# Engineering an antibody Fv against ribosomal protein bL21

The target is large ribosomal subunit protein bL21: MFAIVKIAGQQFRVQKDQTLFVPRVSGNAGDALEFNDVLLTNSDGKLSIGDAANAVIKAEIVGHVQGDKVIAFKMKRRKGFRKKHGHRTQYSQIKITGISGEKN

The starting Fv, with each chain numbered sequentially: VH: QVQLVQSGAEVKKPGASVKVSCKASGYTFLDYFLNWVRQAPGQGLEWMGEILIILGILYYDEKFQGRVTMTRDTSISTAYMELSRLRSDDTAVYYCARGSLEEYGAIDYWGQGTTVTVSS VL: DIQMTQSPSFLSASVGDRVTITCRASQSVNYNLAWYQQKPEKAPKRLIYKISNLASGVPSRFSGSGSGTEFTLTISSLQPEDFATYYCQQDFQYPFTFGQGTKLEIK

The predicted pose of the binder on its target:
Amino acid sequence: MFAIVKIAGQQFRVQKDQTLFVPRVSGNAGDALEFNDVLLTNSDGKLSIGDAANAVIKAEIVGHVQGDKVIAFKMKRRKGFRKKHGHRTQYSQIKITGISGEKN
Amino acid sequence: QVQLVQSGAEVKKPGASVKVSCKASGYTFLDYFLNWVRQAPGQGLEWMGEILIILGILYYDEKFQGRVTMTRDTSISTAYMELSRLRSDDTAVYYCARGSLEEYGAIDYWGQGTTVTVSS
Amino acid sequence: DIQMTQSPSFLSASVGDRVTITCRASQSVNYNLAWYQQKPEKAPKRLIYKISNLASGVPSRFSGSGSGTEFTLTISSLQPEDFATYYCQQDFQYPFTFGQGTKLEIK
Repeated sequence: MFAIVKIAGQQFRVQKDQTLFVPRVSGNAGDALEFNDVLLTNSDGKLSIGDAANAVIKAEIVGHVQGDKVIAFKMKRRKGFRKKHGHRTQYSQIKITGISGEKN
Repeated sequence: QVQLVQSGAEVKKPGASVKVSCKASGYTFLDYFLNWVRQAPGQGLEWMGEILIILGILYYDEKFQGRVTMTRDTSISTAYMELSRLRSDDTAVYYCARGSLEEYGAIDYWGQGTTVTVSS
Repeated sequence: DIQMTQSPSFLSASVGDRVTITCRASQSVNYNLAWYQQKPEKAPKRLIYKISNLASGVPSRFSGSGSGTEFTLTISSLQPEDFATYYCQQDFQYPFTFGQGTKLEIK
């Protein structure tokens, strides 16, 4: 089973026991999280999209890290350099602990 | 009979771009991820990325950041991969490949491949 | 990135032999392990998914096993058509990665 979940404006493909880096979320290492903005689920070949994707993504914060400045190089080549965009992005590492069948 | 039919071989100079097409038939195109995988001569398989067709969401290897674009036209069941600023080490066979909906199913069907040669 | 390392890179065997190819992941890939067969000048073909599930139309002489970081592909009695290059793949974590391949040749 996997799902597509929207976390802090970005879409992520997730499955149970996976770890991933997402935009910084509130909380400390070990804290449980739930994400309800699920766009799609696939369960045993049955695809559910939009409102039919009735799932809750359960996760746990592993830790927080700071990203690299690679994006800042591309921003400098655009007209009207954007203030502070892409300098250092804050990330959280989270572990997906489950995908369950109801939002609450 | 799932089929993925790719565009023909291409010869390009360094610095150019190439756009490979992949036309799907025999299944519901919207329901699947489509992967792009390349293979340099005499070398192994290298995953480039995938697109979720229904949502148009891309996931790709960061080594192609800024050079790869994956798109689709759902009206003709066709996906596209464009690689820009070509270098000689981009010479490879490029495959489109369907992501399975089977649980942990990986890639279940492959296109025939498109040879891209980059030389001066 | 998860590195997938196959061994051996090269294997010489005779028709009727039993062979085993090993794939090791640099970290756990859960159940997200597949095996592909590729013959010269052909696209790869899926053999096994979810570690041990035979893909449709694949002969029962092929089998997969393992867990976590260590996986094996076994061919119980080699046939002439089995001489090819074999790849493992993880699709647990982006970027998805393949092993470097194992070329199986006739002895």

All structures, and all judgments of whether binding rises, falls or holds steady, are computed rather than measured.

## 1. Light-chain Q93→N

Light-chain Q93→N is predicted to leave binding about the same. The glutamine only grazes target Q18 and T19, so shortening it probably costs little, although the variant cannot be placed reliably on the target. The starting Fv remains the template.

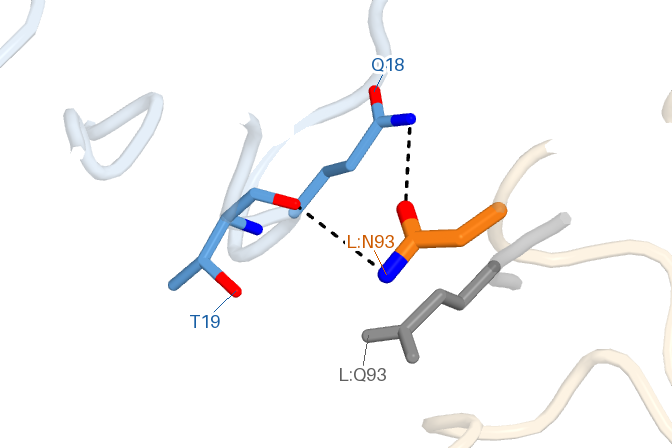
Light-chain Q93→N beside target Q18 and T19, with the old side chain gray, the new one orange and target residues blue. The close-ups each come from a single predicted structure, whose polar contacts are dashed; the text counts only contacts that most of the models share.

## 2. Heavy-chain F33→W, E50→Q and I57→S

Together, these mutations are predicted to weaken binding. In the template, heavy-chain F33 rests against target F2 and R13, E50 forms a salt bridge with target R13, and I57 meets target Q11. The new pose is uncertain, but a bulkier ring, a lost charge or reduced packing could each contribute. None is kept.

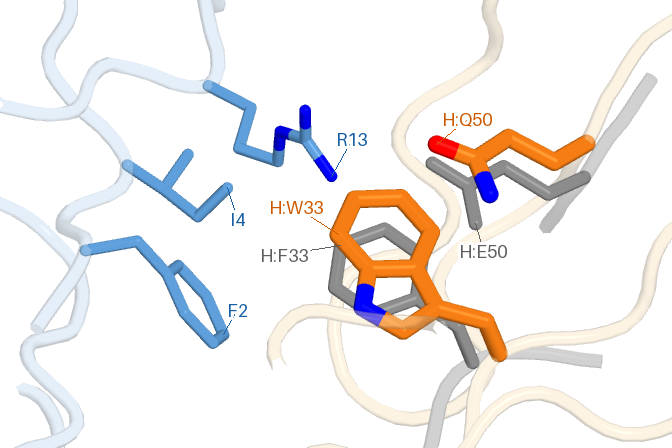
Heavy-chain F33→W and E50→Q with target F2, I4 and R13.

## 3. Heavy-chain L52→V

With heavy-chain L52→V, the Fv is predicted to bind more tightly. Leucine at this CDR-H2 position contacts target I4 and L40, whereas valine keeps only I4. The pose shifts, and heavy-chain Y59 reaches target F73, suggesting that a smaller hydrophobic residue lets the antibody settle more comfortably. This variant becomes the template.

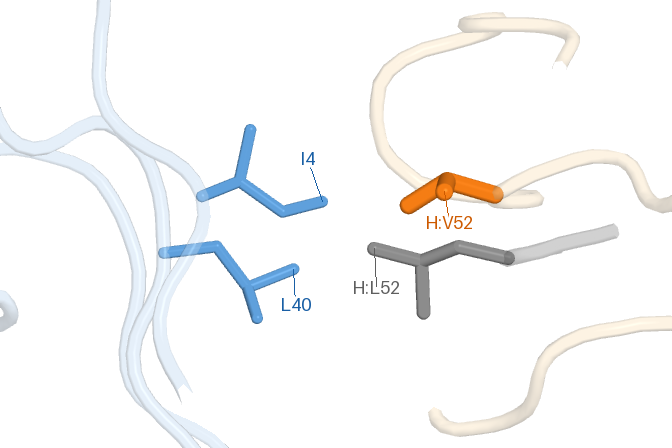
Heavy-chain L52→V with target I4 and L40.

## 4. Heavy-chain V52→W

The calculation disfavors heavy-chain V52→W. Valine fits against target I4, and the much larger indole may crowd that spot, though there is no dependable pose to confirm it. Valine stays.

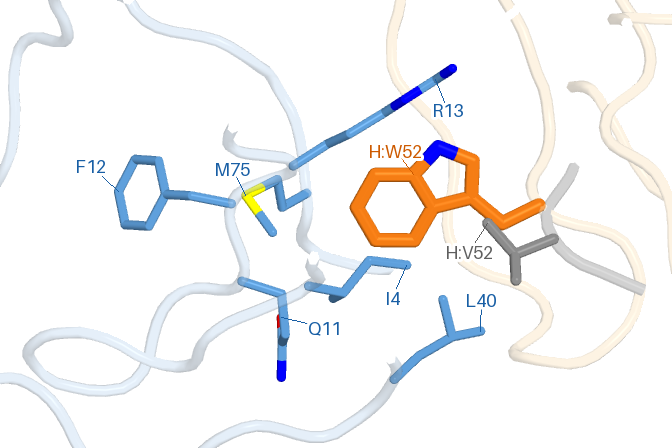
Heavy-chain V52→W among target residues including I4, R13 and L40.

## 5. Heavy-chain V52→L and L58→Y, light-chain N32→T and Q93→H

This variant is predicted to bind far more weakly and is dropped. It undoes the favored valine beside target I4 and replaces light-chain N32, which hydrogen-bonds to target Q15. The other two positions make only marginal contact in the template. The first two changes are thus plausible causes, but neither is isolated here, and the new geometry is unresolved.

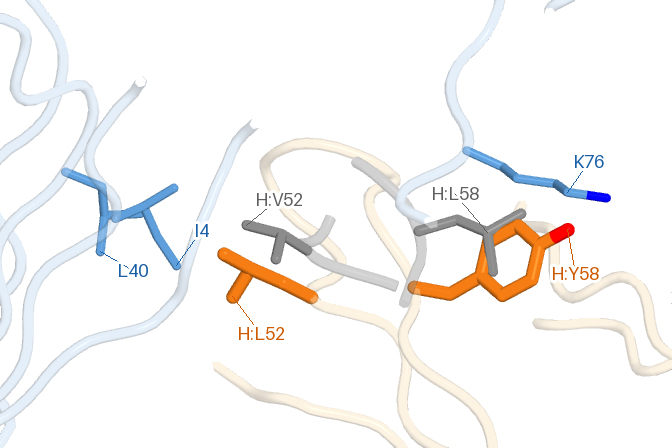
Heavy-chain L58→Y and V52→L with target I4, L40 and K76.

## 6. Heavy-chain L30→I and L58→P, light-chain N32→E

Weaker binding is predicted for this set, so the template stands. Both leucines merely brush the target, while light-chain N32 hydrogen-bonds to target Q15. No trustworthy pose emerges. Charged glutamate cannot donate a hydrogen bond as asparagine can, and proline may distort CDR-H2.

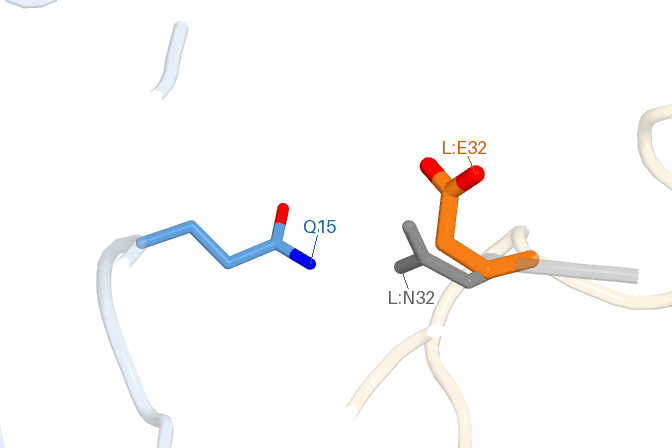
Light-chain N32→E with target Q15.

## 7. Heavy-chain D31→L and Y104→G, light-chain F96→W

These mutations are predicted to strengthen binding, and all enter the template. Heavy-chain L31 lies against target L47, a hydrophobic partner the aspartate hardly reached. Light-chain W96 keeps the contact with target R13 and offers it a broader aromatic face. Heavy-chain G104 gives up the tyrosine's packing with target F2 and R13, along with a backbone hydrogen bond to R13.

The pose shifts, bringing heavy-chain L101 against target N42 and letting heavy-chain E103 hydrogen-bond to target M1 and D44, while heavy-chain Y59 leaves target F73. Glycine may free CDR-H3 to rearrange, but the credit belongs to the whole set.

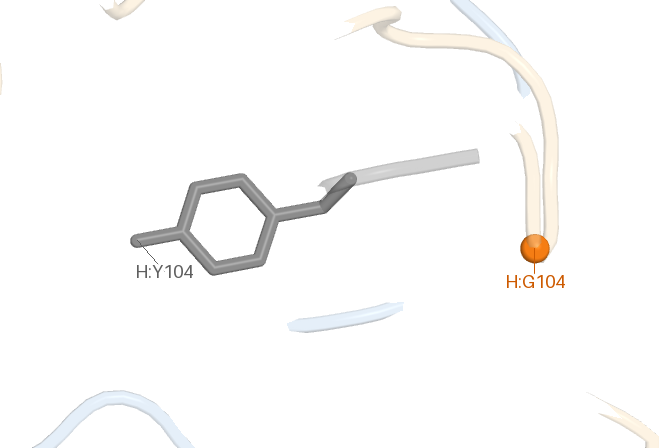
Heavy-chain Y104→G, with the old binder laid onto the new pose.

## 8. Heavy-chain L58→K, G99→A and E102→R, light-chain Q93→N

The calculation favors this combination, which becomes the template. Heavy-chain R102 leans on target D44, which the glutamate only skimmed, plausibly turning charge repulsion into attraction. Light-chain N93 gains a hydrogen bond to target Q18, although that mutation alone was neutral in the starting Fv. Heavy-chain positions 58 and 99 have no consistent target contact before or after.

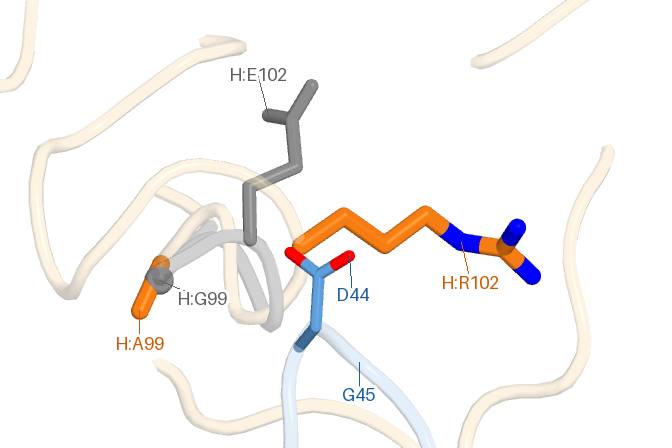
Heavy-chain E102→R and G99→A with target D44 and G45.

## 9. Heavy-chain Y59→W, light-chain N30→Y and F92→H

The resulting Fv is predicted to bind more weakly and is set aside. Heavy-chain W59 keeps the tyrosine's contacts with target Q11 and adds I4, F12 and R13. Light-chain Y30 gains packing with target D17, and H92 trades packing against target Q15 for a backbone hydrogen bond. However, light-chain Y31 and N32 lose their hydrogen bonds to Q15, which may outweigh the extra aromatic contact.

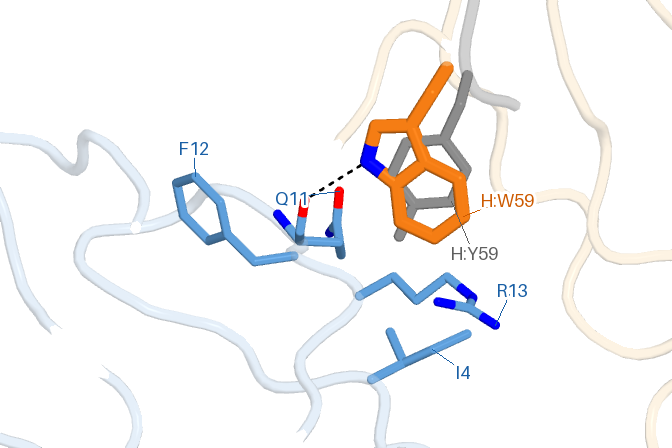
Heavy-chain Y59→W with target I4, Q11, F12 and R13.

## 10. Heavy-chain L31→D and V52→A, light-chain N30→T

These changes are predicted to weaken binding greatly, and none is retained. Heavy-chain A52 scarcely reaches target I4, so alanine may be too small to replace valine. The other two positions touch the target only lightly before and after. Hydrogen bonds also disappear from heavy-chain Y59 to the target Q11 backbone and from light-chain Y31 to target Q15.

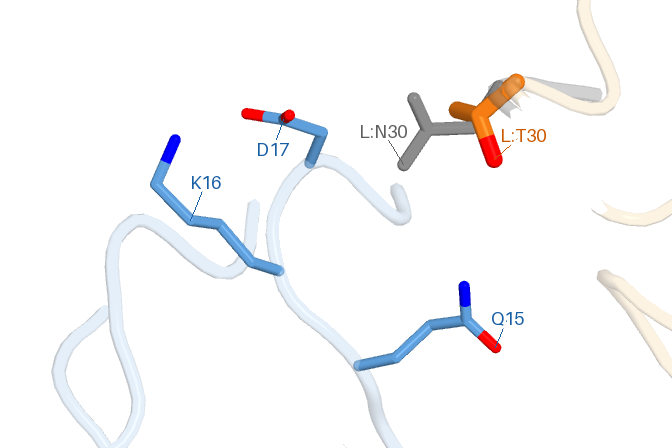
Light-chain N30→T with target Q15, K16 and D17.

## 11. Heavy-chain F33→L and L101→S, light-chain D91→L and N93→H

This variant is strongly disfavored by the calculation and is discarded. In the template, heavy-chain F33 covers target F2, L40 and L47, and heavy-chain L101 also meets F2. Light-chain N93 hydrogen-bonds to target Q18, while D91 grazes target R13. Shrinking the hydrophobic pair around F2 is a likely cost, though the variant's placement is too uncertain to tell.

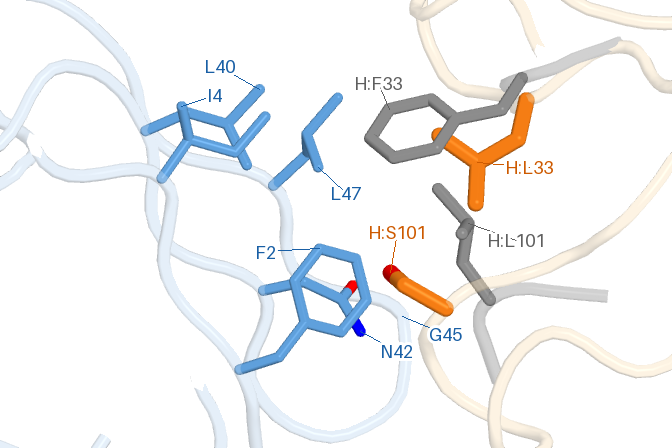
Heavy-chain L101→S and F33→L, laid onto the template's pose, with target residues including F2, L40 and L47.

## 12. Heavy-chain I57→L, light-chain Y94→F

This pair is predicted to weaken binding, leaving the template unchanged. Heavy-chain L57 keeps target Q11 and adds I4, and light-chain F94 still lies against target R13. The cost may arise elsewhere, since heavy-chain L55 leaves target L39 and light-chain Y31 loses its hydrogen bond to target Q15.

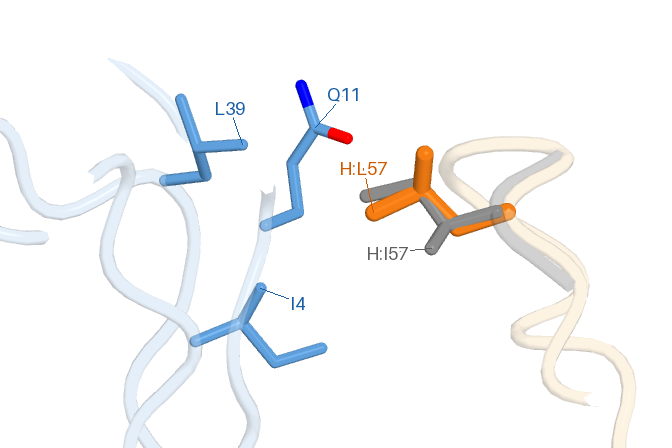
Heavy-chain I57→L with target I4, Q11 and L39.

## 13. Heavy-chain V52→D and Y59→T, light-chain Y31→R

Much weaker binding is predicted, and the mutations are not kept. They put a charge where valine meets hydrophobic target I4, and remove the tyrosines that hydrogen-bond to the target Q11 backbone and to Q15. Any of these could be harmful, but the new contacts cannot be modelled with confidence.

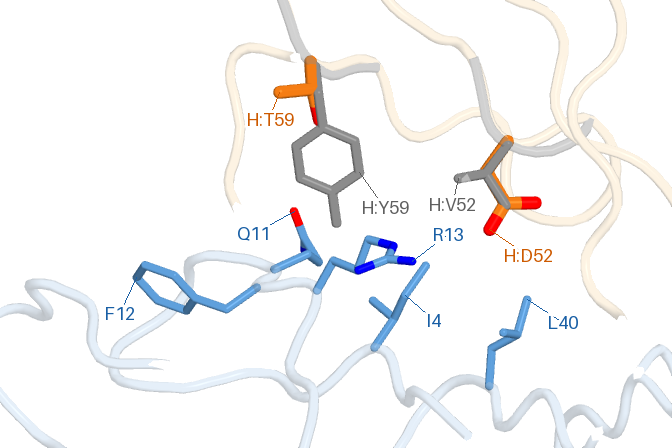
Heavy-chain Y59→T and V52→D, laid onto the template's pose, with target residues including I4 and Q11.

## 14. Heavy-chain A106→P

Heavy-chain A106→P is disfavored by the calculation. Neither residue holds a target contact, so proline probably acts by reshaping CDR-H3. Heavy-chain F33 exchanges target L40 and L47 for R13, and heavy-chain L55 loses target L39. New CDR-H3 contacts with target L40 and N42 apparently do not compensate. Alanine stays.

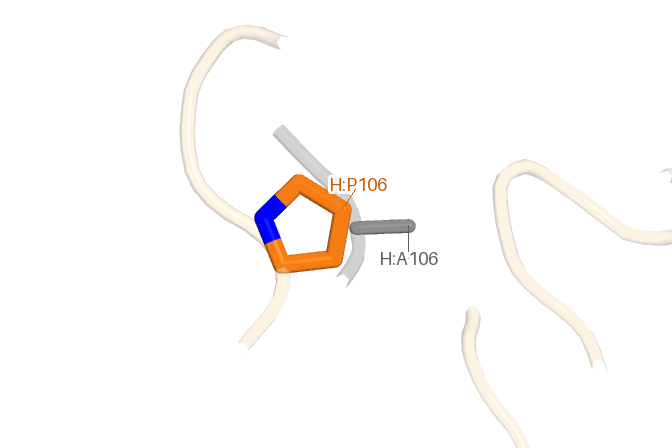
A close-up of heavy-chain A106→P.

## 15. Heavy-chain G56→D and E103→D

The variant carrying both aspartates is predicted to bind more tightly and becomes the template. Neither position engages the target steadily before or after, so the contacts do not explain the gain.

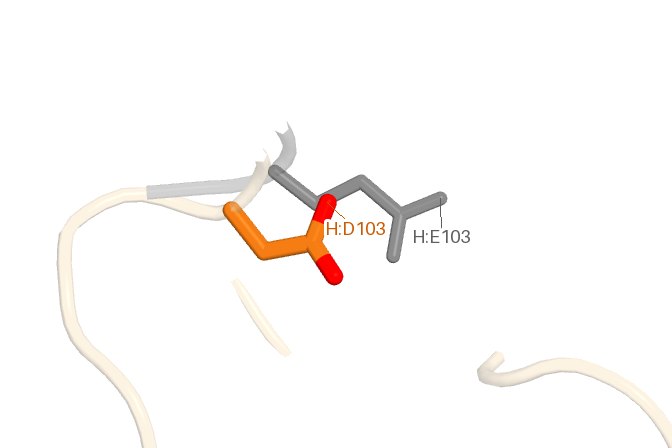
A close-up of heavy-chain E103→D.

## 16. Heavy-chain L31→P and R102→M, light-chain N30→L and Y31→P

This set is predicted to weaken binding and is not adopted. Heavy-chain M102 contacts target D44 and G45 but lacks arginine's charge, and light-chain P31 loses the tyrosine's hydrogen bond to target Q15. The other two positions remain peripheral. A new salt bridge from light-chain K50 to target D44 seems insufficient to offset the losses.

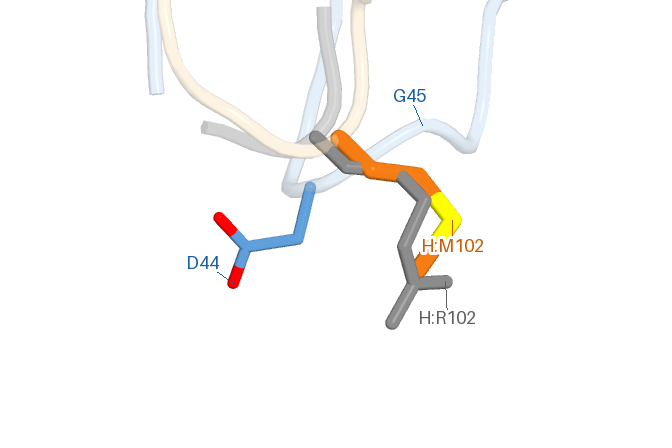
Heavy-chain R102→M with target D44 and G45.

## What bL21 wants from a binder

Variant 15 is the best design overall: VH: QVQLVQSGAEVKKPGASVKVSCKASGYTFLLYFLNWVRQAPGQGLEWMGEIVIILDIKYYDEKFQGRVTMTRDTSISTAYMELSRLRSDDTAVYYCARASLRDGGAIDYWGQGTTVTVSS VL: DIQMTQSPSFLSASVGDRVTITCRASQSVNYNLAWYQQKPEKAPKRLIYKISNLASGVPSRFSGSGSGTEFTLTISSLQPEDFATYYCQQDFNYPWTFGQGTKLEIK

It carries heavy-chain D31→L, L52→V, G56→D, L58→K, G99→A, E102→R, E103→D and Y104→G, plus light-chain Q93→N and F96→W. It is predicted to bind far more tightly than the starting Fv, with a confidently modelled interface.

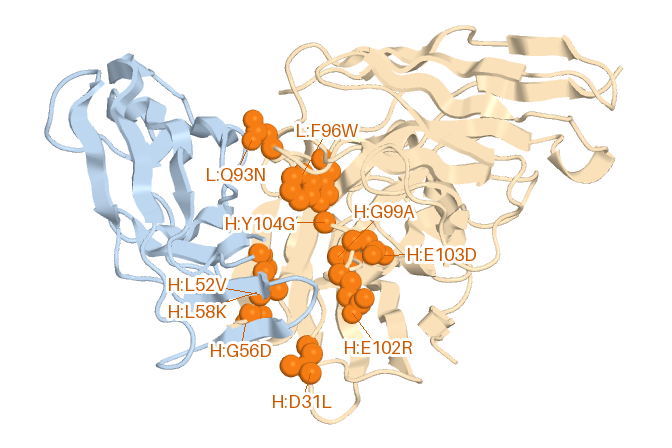
The final complex, with the target pale blue, the binder pale orange and side chains that differ from the start as orange spheres.

The predictions favor hydrophobic cover for target F2, I4, L39, L40, L47 and I49, supplied by heavy-chain F33, V52, I54, L55 and L101. The clearest evidence is at heavy-chain position 52, where compact valine outperforms leucine and tryptophan in single mutations.

Around this core, the preferences rest on combined mutations and are less certain. The favored design sets the aromatic rings of light-chain Y94 and W96 against target R13, light-chain F92 against target Q15 and Q18, and positively charged heavy-chain R102 beside target D44. Hydrogen bonds link heavy-chain Y59 to the target Q11 backbone, light-chain Y31 and N32 to target Q15, and light-chain N93 to target Q18.

The calculations argue against a bulky residue at heavy-chain position 52 and proline at heavy-chain position 106. More tentatively, they disfavor a tiny or charged residue at position 52, smaller replacements for heavy-chain F33 and L101, and extra packing that comes at the expense of the hydrogen bonds to target Q15.